Researcher: A phenylalanine on one of the target's helices is ringed by hydrophobic side chains from our starting nanobody, so it makes a useful landmark. The target is bacterial NADH-quinone oxidoreductase subunit I, or possibly one domain of it.

Target sequence: MEKESTTKTPPKIKGEVFIKKERCKGCGFCIQFCPSKVLAFSKEFNEKGYHFPEAVNPDACIGCNLCGLYCPDFAIFSVREKKSK

Starting nanobody: QVQLVESGGGLVQAGGSLRLSCAASGLTSSIHIEGWFRQAPGKEREFVAAIARDGGTAYADSVKGRFTISRDNSKNTQYLQMNSLKPEDTAVYYCAALRRPGYYYYGGTLYWGQGTQVTVSS

A model of the two together, with the target as the first chain:
Amino acid sequence: MEKESTTKTPPKIKGEVFIKKERCKGCGFCIQFCPSKVLAFSKEFNEKGYHFPEAVNPDACIGCNLCGLYCPDFAIFSVREKKSK
Amino acid sequence: QVQLVESGGGLVQAGGSLRLSCAASGLTSSIHIEGWFRQAPGKEREFVAAIARDGGTAYADSVKGRFTISRDNSKNTQYLQMNSLKPEDTAVYYCAALRRPGYYYYGGTLYWGQGTQVTVSS
């Protein structure tokens, strides 16, 4: 199957989200404003006693960094993946 | 600095409506998100609704379809219209604003109002 890895389909915009769970104080803005619904609160608590975001649908991330822009704690951000040549 | 003042809380019967207001003053040009949280006795403060500078909105699942957040740019005031109220909506409602001065800063400051009581009786 890897022989077809040279598909003509243009690459979609893809991103990757990074989470520093111990910085999070649980405001939820990153989850609520994610346009691709990548994030949800964990059922677990961090060491500060807050639920923190997890990437429940990471393949949908487009790297827009709204999560980083809207996080008061710098607990989360995303970047766009570099395209293959 | 940003100061936030809530108004519009009160007592209402189940099924009724209230409209909360949050007036912002001070360094409001750097506000990126405005919103509402609520806290019932013995519970953690929880997200209710928010509106971003670009006009995008977000709602907690428990209030979707019943609550609407909006903004009057000329008055630096955001509103939460609360319809079809339930006893479970009883809480102190806090408005909040995320301010990030300058394009290059990370994080920011989350400012809070003093809170307004909403009580929904059955």
């Amino acid at each position: 199957m890897e022989k077809e890895s040279t598909t003509k389909t243009p690459p979609k915009i893809k991103g990757e989200v990074f989470i520093k769970k111990e910085r999070c104080k649980g405001c939820g803005f990153c989850i609520q404003f994610c346009p691709s619904k990548v994030l949800a609160f964990s059922k677990e608590f961090n060491e500060k006693g807050y639920h923190f975001p997890e990437a429940v649908n990471p393949d949908a991330c487009i790297g827009c960094n709204l999560c980083g822009l809207y996080c008061p704690d710098f607990a989360i951000f995303s970047v766009r993946e570099k395209k293959s040549k | 600095q940003v100061q936030l003042v809530e108004s519009g809380g009160g007592l209402v019967q189940a099924g009724g409506s209230l409209r909360l207001s949050c007036a912002a003053s001070g360094l409001t040009s750097s506000i990126h998100i405005e919103g509402w949280f609520r806290q019932a006795p013995g519970k953690e403060r929880e997200f209710v609704a928010a509106i971003a500078r670009d006009g995008g909105t977000a709602y907690a699942d428990s209030v979707k379809g019943r609550f609407t957040i909006s903004r009057d740019n000329s008055k630096n005031t955001q509103y939460l219209q609360m319809n079809s109220l339930k006893p479970e909506d009883t809480a102190v409602y806090y408005c909040a604003a995320l301010r990030r001065p300058g394009y290059y800063y990370y994080g920011g400051t989350l400012y809070w109002g003093q809170g307004t009581q909403v009580t929904v009786s059955s």

How do the two fit together?

Modeller: Every structure here is a prediction, and every effect on binding is a computed judgement of that structure, with nothing measured. Numbering runs sequentially along each chain, with no antibody scheme.

Your landmark is the target's Phe29. The nanobody surrounds it with Ile33 in CDR1, Phe37 and Phe47 in the framework, and Leu98 and Leu110 in CDR3. One helical turn along, the target's Phe33 meets the nanobody's Ile33, Ala50, Ala52 and Ala58. CDR3 also covers the target's Leu69, Tyr70, Pro72 and Phe74. Each step changes the nanobody and is compared with the baseline, the best design up to that point.

Researcher: What happens with valine in place of Gly107, in CDR3?

Modeller: That is predicted to diminish binding, so the starting design remains the baseline. The glycine grazes the target's Cys71 and Pro72, whereas with valine the nanobody has no reliable placement. A branched side chain may restrict a loop that needs glycine's freedom to bend.

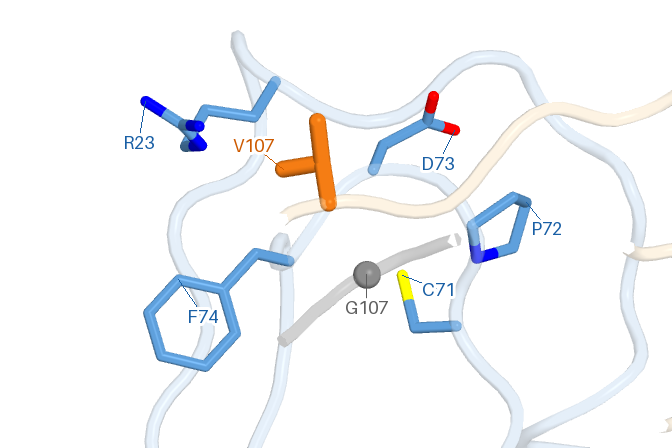
Valine in place of Gly107 near the target's Cys71, Pro72 and Phe74, with the old side chain gray, the new one orange and target residues blue. Each close-up shows one of several predicted models, with close polar atoms joined by dashes; the description keeps to bonds found in a majority of the models.

Researcher: And next door, leucine in place of Gly108?

Modeller: This too is predicted to diminish binding, and it is dropped. Gly108 lies lightly against the target's Pro72, and leucine leaves the complex uncertain. Although leucine suits a proline ring chemically, the loop may need to approach more closely than a side chain allows.

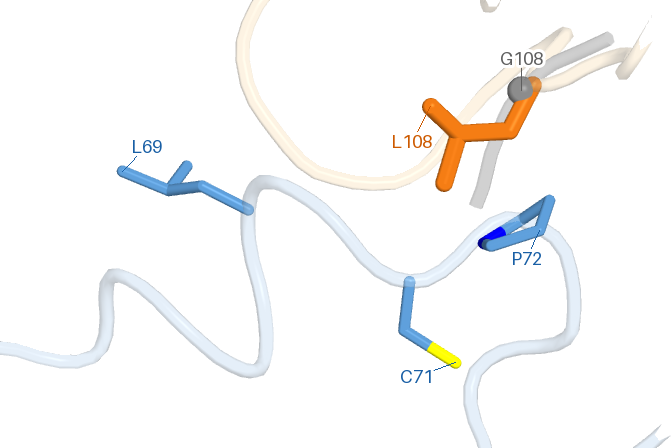
Leucine in place of Gly108, with the target's Leu69, Cys71 and Pro72.

Researcher: In CDR2, what about tryptophan in place of Ala52?

Modeller: The prediction is greatly diminished binding, so alanine stays. Its methyl group rests on the target's Phe33, and no convincing complex emerges with tryptophan. The target's ring probably already fills the space that a large indole would need.

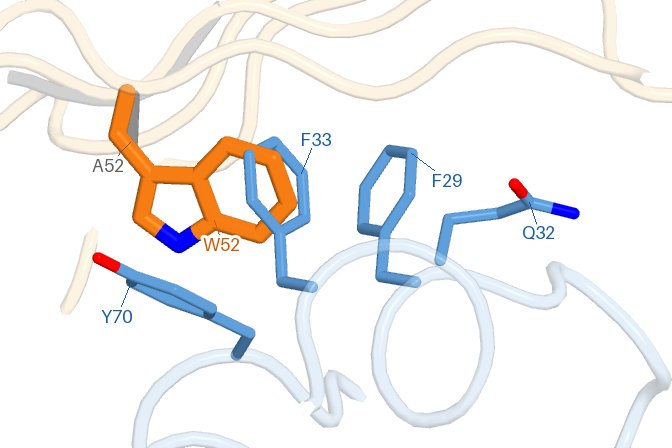
Tryptophan in place of Ala52, laid onto the earlier pose beside the target's Phe29, Phe33 and Tyr70.

Researcher: How does tyrosine in place of Leu110, late in CDR3, fare?

Modeller: It is predicted to diminish binding sharply and is set aside. Leucine bridges the target's Phe29 and Pro72, but the tyrosine variant cannot be placed with confidence. A longer, flat side chain with a polar tip may fit that nonpolar gap poorly.

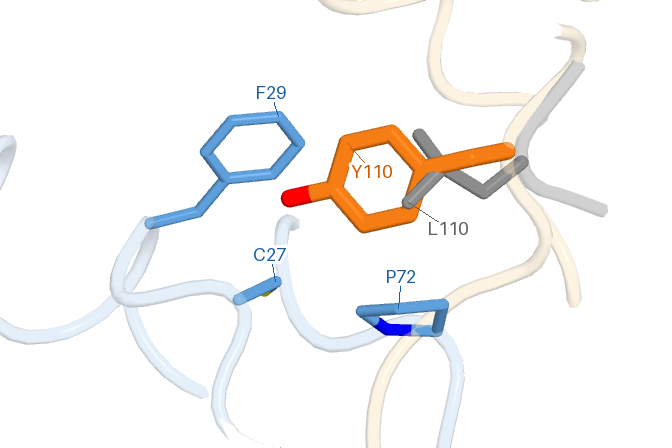
Tyrosine in place of Leu110, overlaid on the earlier pose with the target's Cys27, Phe29 and Pro72.

Researcher: What does tyrosine in place of Gly108 do?

Modeller: Binding is predicted to diminish greatly, and the baseline holds. Glycine's light contact with the target's Pro72 again gives way to an uncertain arrangement. As with leucine, I infer that the loop cannot accommodate the side chain.

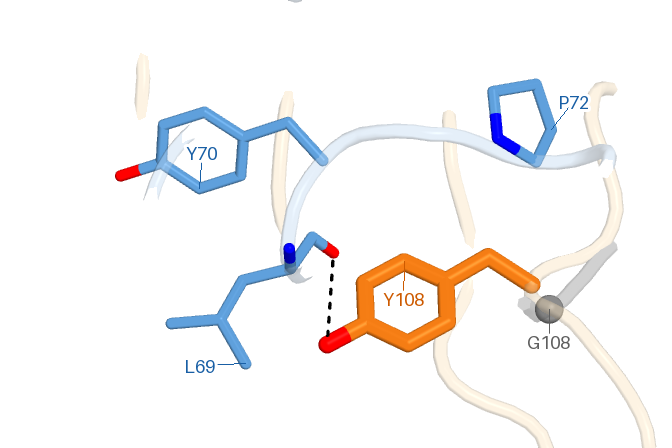
Tyrosine in place of Gly108, near the target's Leu69, Tyr70 and Pro72.

Researcher: Suppose we put alanine in place of Leu110.

Modeller: That is predicted to diminish binding severely, so leucine stays. Alanine gives no dependable complex, and its methyl is probably too short to span the target's Phe29 and Pro72. Taken with tyrosine, this suggests that the gap must be filled, and by the appropriate shape.

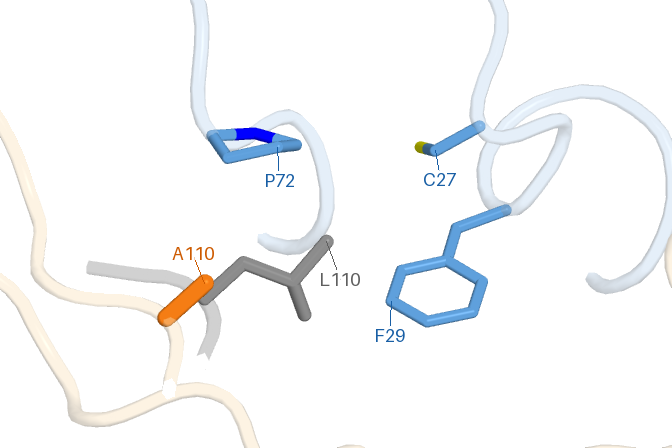
Alanine in place of Leu110, set on the earlier pose beside the target's Cys27, Phe29 and Pro72.

Researcher: What about glycine in place of Ile51, in CDR2?

Modeller: This change is predicted to boost binding, and it enters the baseline. Both isoleucine and glycine only brush the target's Phe33, so the differences lie elsewhere. The nanobody's Glu44 gains a hydrogen bond to the target's His51, and its Asp54 gains one to the target's Tyr70. A more flexible CDR2 may let the whole nanobody settle differently, though that is an inference.

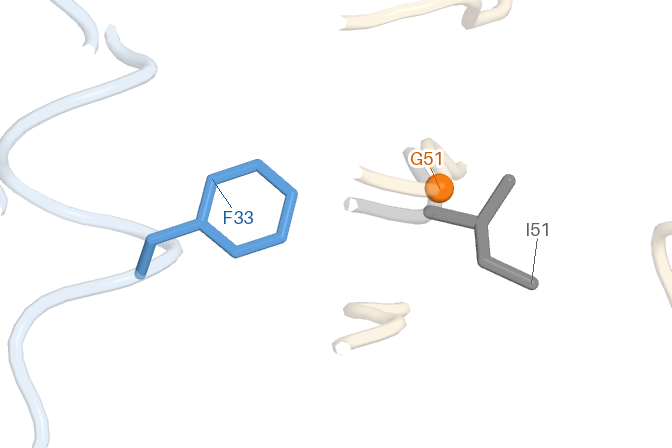
Glycine in place of Ile51, with the target's Phe33.

Researcher: On that baseline, how does isoleucine in place of Gly108 do?

Modeller: It is predicted to diminish binding greatly and is not kept. In this baseline, Gly108 makes a backbone-to-backbone hydrogen bond with the target's Pro72, while the isoleucine variant has no trustworthy position. Such a bond needs the main chains close together, which a branched side chain could prevent.

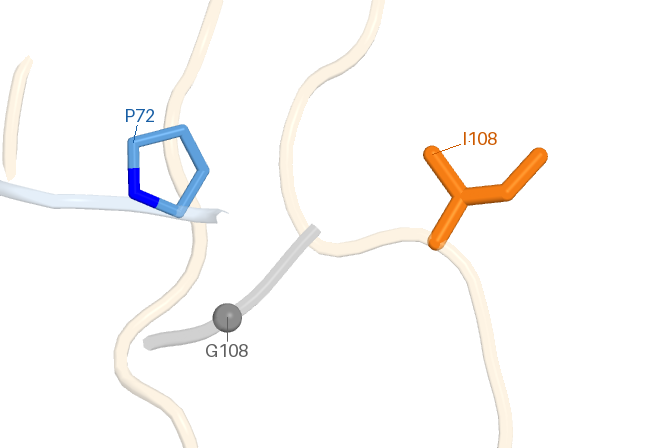
Isoleucine in place of Gly108, laid onto the earlier pose next to the target's Pro72.

Researcher: And valine in place of Ala50, at the start of CDR2?

Modeller: Predicted binding diminishes steeply, so alanine remains. Ala50 sits against the target's Phe33, and with valine the docking becomes uncertain. Valine adds only two carbons, which suggests very little spare room beside that ring.

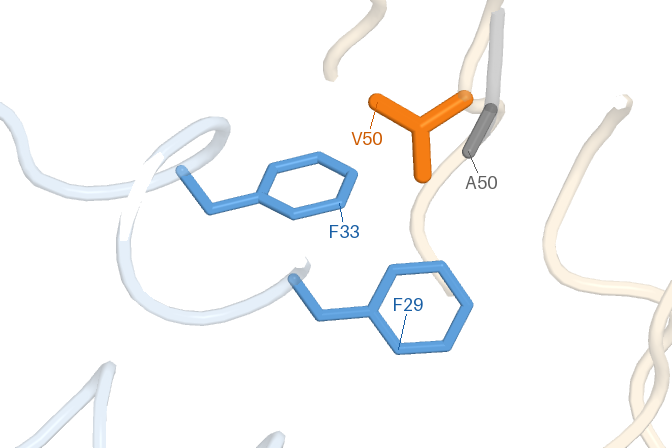
Valine in place of Ala50, overlaid on the earlier pose with the target's Phe29 and Phe33.

Researcher: In CDR1, what comes of methionine in place of Ile33?

Modeller: It is predicted to diminish binding, and we keep isoleucine. Methionine reaches the same target rings, Phe29, Phe33 and Tyr70, but the nanobody's Glu44 loses its hydrogen bond to the target's His51. Compact, branched isoleucine may hold the nanobody more precisely among those rings.

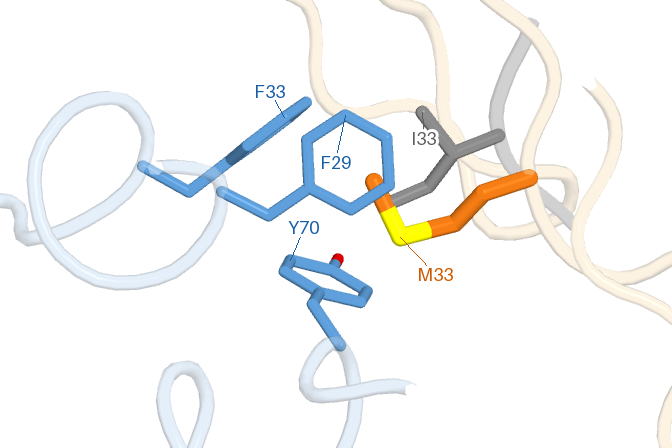
Methionine in place of Ile33, among the target's Phe29, Phe33 and Tyr70.

Researcher: What about phenylalanine in place of Leu110?

Modeller: Greatly diminished binding is predicted, and the baseline is unchanged. Leucine's packing against the target's Phe29 and Pro72 gives way to an unresolved complex. Phenylalanine lacks tyrosine's hydroxyl, so polarity alone cannot explain the losses here. Leucine's size and shape seem to matter.

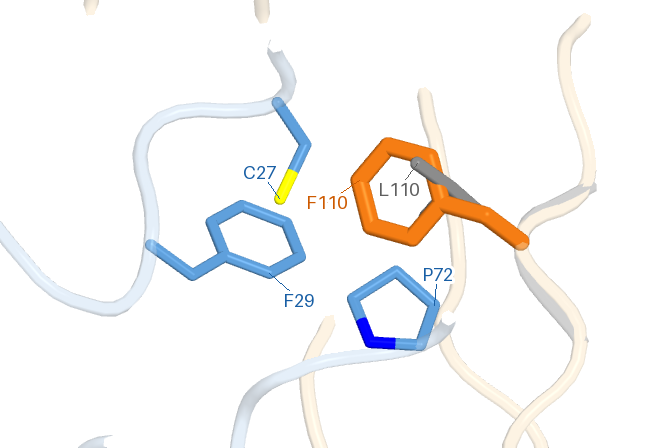
Phenylalanine in place of Leu110, set on the earlier pose near the target's Cys27, Phe29 and Pro72.

Researcher: How about arginine in place of Gly56, in CDR2?

Modeller: Arginine is predicted to boost binding and is carried forward with Gly51. The old glycine hardly reaches the target's Phe33, whereas arginine lies against both that ring and the target's Leu66. Its long hydrocarbon stem can cover nonpolar surface while the charged tip may stay in water. That plausibly outweighs the loss of packing between the nanobody's Arg100 and the target's Leu69.

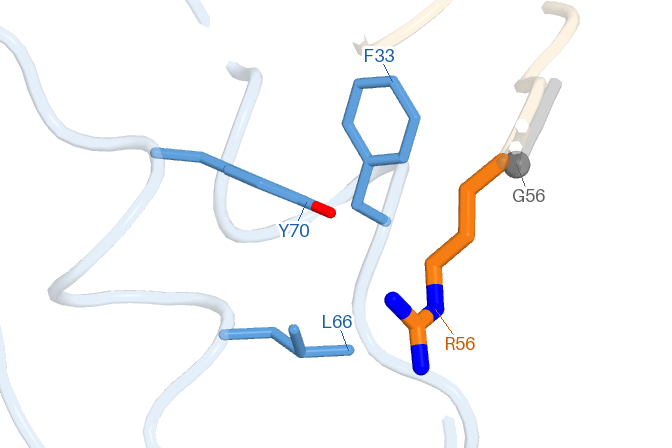
Arginine in place of Gly56, with the target's Phe33, Leu66 and Tyr70.

Researcher: What does serine in place of Gly108 give?

Modeller: It is predicted to diminish binding, so glycine stays. The backbone hydrogen bond to the target's Pro72 fades to a glancing contact, and the nanobody's Glu44 loses its bond to the target's His51. Even a small side chain appears to disturb how this loop sits.

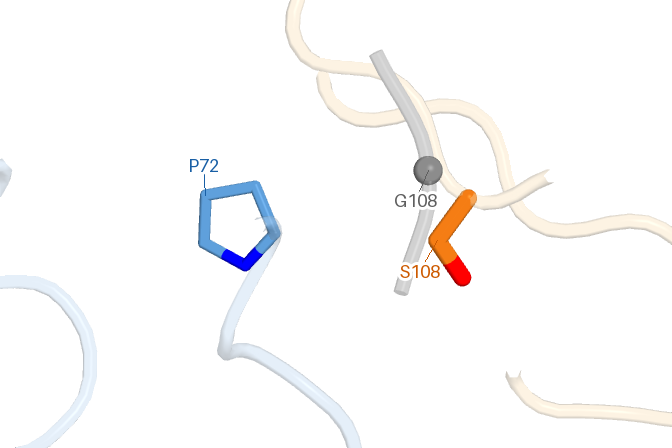
Serine in place of Gly108, beside the target's Pro72.

Researcher: And tryptophan in place of Asp54, in CDR2?

Modeller: That change is predicted to diminish binding substantially, and it is discarded. Aspartate hydrogen-bonds to the target's Tyr70, while tryptophan finds no lasting contact with the target. A short carboxylate is a natural partner for a tyrosine hydroxyl, and the bulky ring seems to offer nothing in return.

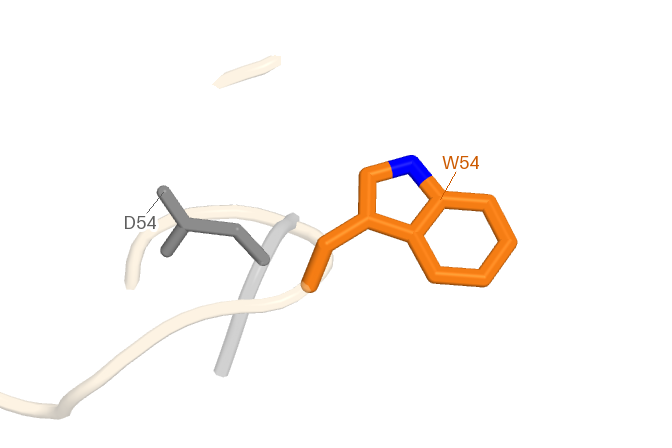
Tryptophan in place of Asp54, with the old binder laid onto the new pose and no target residue close enough to draw.

Researcher: What happens with lysine in place of Tyr105, in CDR3?

Modeller: The prediction is a boost to binding, so Lys105 joins Gly51 and Arg56 in the baseline. Tyrosine and lysine each only skim the target's Leu69, and the contacts do not explain the gain.

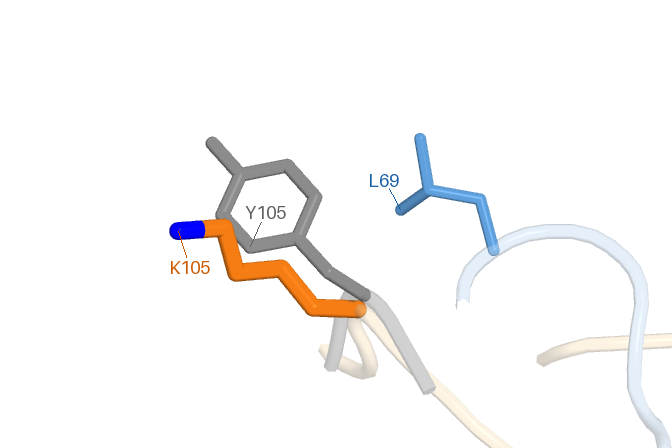
Lysine in place of Tyr105, near the target's Leu69.

Researcher: With Lys105 present, how does serine in place of Gly108 fare?

Modeller: Here it is predicted to diminish binding greatly, and it is left out. Glycine now just grazes the target's Pro72, while serine also grazes the target's Leu69 and Cys71. The nanobody's Arg100 gains packing on that leucine and its Leu110 on that proline, and its Lys64 moves away from the like charge of the target's Lys37. However, hydrogen bonds from the nanobody's Glu44 and Tyr106 to the target's His51 and Asn65, respectively, disappear. The added packing apparently does not compensate.

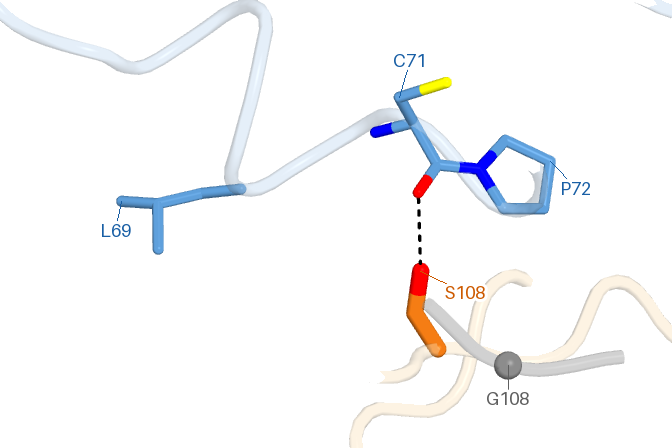
Serine in place of Gly108, with the target's Leu69, Cys71 and Pro72.

Researcher: And valine in place of Gly107 on this same baseline?

Modeller: Binding is predicted to diminish markedly, so Gly107 stays. Glycine skims the target's Cys71, Pro72 and Phe74, whereas valine presses on Phe74. The nanobody's Leu98 gains contact with the target's Phe29, and the two lysines again separate. But the nanobody's Glu44 loses its hydrogen bond to the target's His51, and its Arg100 loses one to the backbone of the target's Leu69. Valine probably reshapes the loop, gaining local contact at the expense of the wider fit.

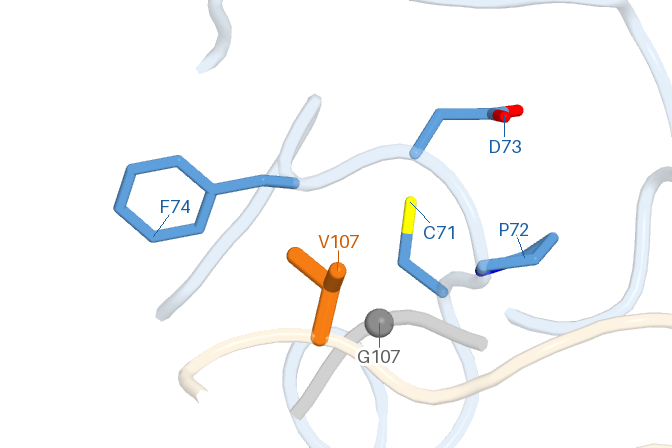
Valine in place of Gly107, beside the target's Cys71, Pro72, Asp73 and Phe74.

Researcher: What about threonine in place of Ala52?

Modeller: Predicted binding is essentially unchanged, and the baseline keeps alanine. Both side chains rest against the target's Phe33 and Tyr70. The nanobody's Lys64 no longer sits near the target's Lys37, with no evident benefit. This position seems to have room for a modest side chain, though not for tryptophan.

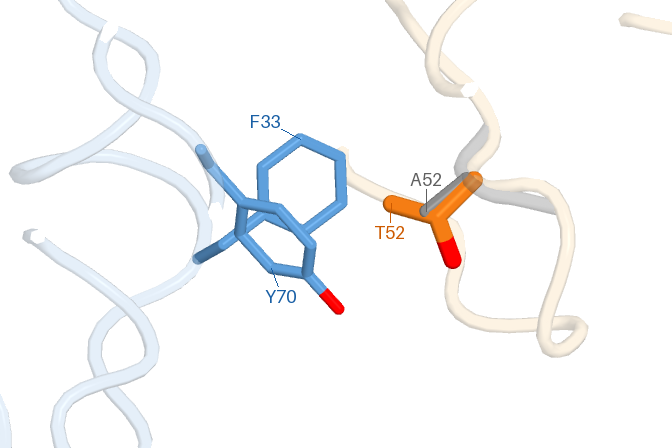
Threonine in place of Ala52, with the target's Phe33 and Tyr70.

Researcher: How does phenylalanine in place of Ile33 do?

Modeller: It is predicted to diminish binding heavily and is not adopted. In this baseline, isoleucine nestles against the target's Phe29 and Tyr70, and phenylalanine leaves no credible complex. Together with methionine, this suggests that being hydrophobic is not enough, and that the space suits isoleucine's shape.

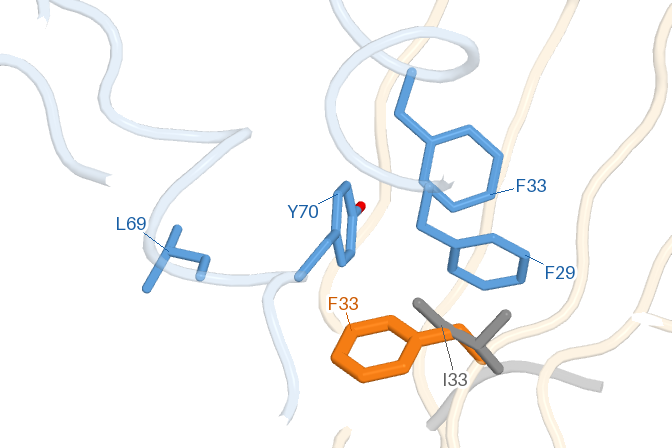
Phenylalanine in place of Ile33, near the target's Phe29, Phe33, Leu69 and Tyr70.

Researcher: Which design comes out best overall?

Modeller: The one with glycine in place of Ile51, arginine in place of Gly56 and lysine in place of Tyr105. Together these are predicted to boost binding greatly over the start, and the modelled interface is confident.

Final nanobody: QVQLVESGGGLVQAGGSLRLSCAASGLTSSIHIEGWFRQAPGKEREFVAAGARDGRTAYADSVKGRFTISRDNSKNTQYLQMNSLKPEDTAVYYCAALRRPGYYKYGGTLYWGQGTQVTVSS

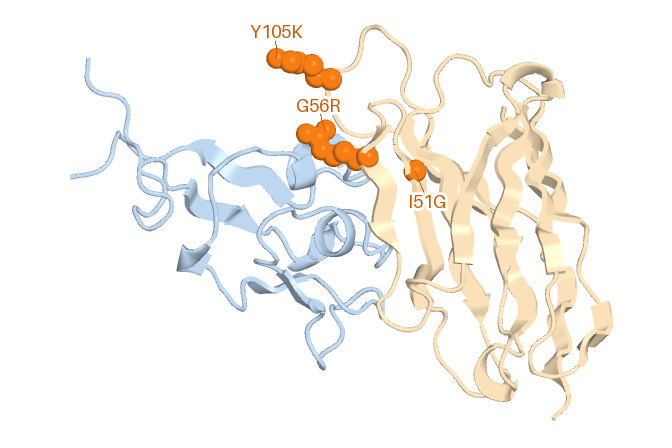
The whole final complex, with the target pale blue, the binder pale orange and the side chains that differ from the start as orange spheres.

Researcher: So what does this target want from a binder?

Modeller: The predictions favor a closely fitted hydrophobic surface around the target's Phe29 and Phe33. The nanobody's Ile33, Phe37, Phe47 and Leu110 enclose Phe29, and where alternatives are tested, at 33 and 110, the original branched side chains do best. The target's Phe33 suits small neighbors, the nanobody's Ala50, Ala52 and Ala58, with the long side chain of Arg56 extending the cover to the target's Leu66. In CDR3, Leu98 covers the target's Pro72, and Tyr106 lies across the target's Gly68, Leu69 and Phe74.

Around that core, the predictions favor hydrogen bonds from the nanobody's Glu44, Asp54, Arg100 and Tyr106 to the target's His51, Tyr70, Leu69 backbone and Asn65, respectively. They also favor glycine at nanobody position 51 and lysine at 105, though neither makes much direct contact.

The changes to avoid in the nanobody, on these predictions, are side chains at Gly107 or Gly108, extra bulk at Ala50, a large ring at 33, 52, 54 or 110, and shrinking Leu110. Extra hydrophobic contact is not favored when it costs the surrounding hydrogen bonds.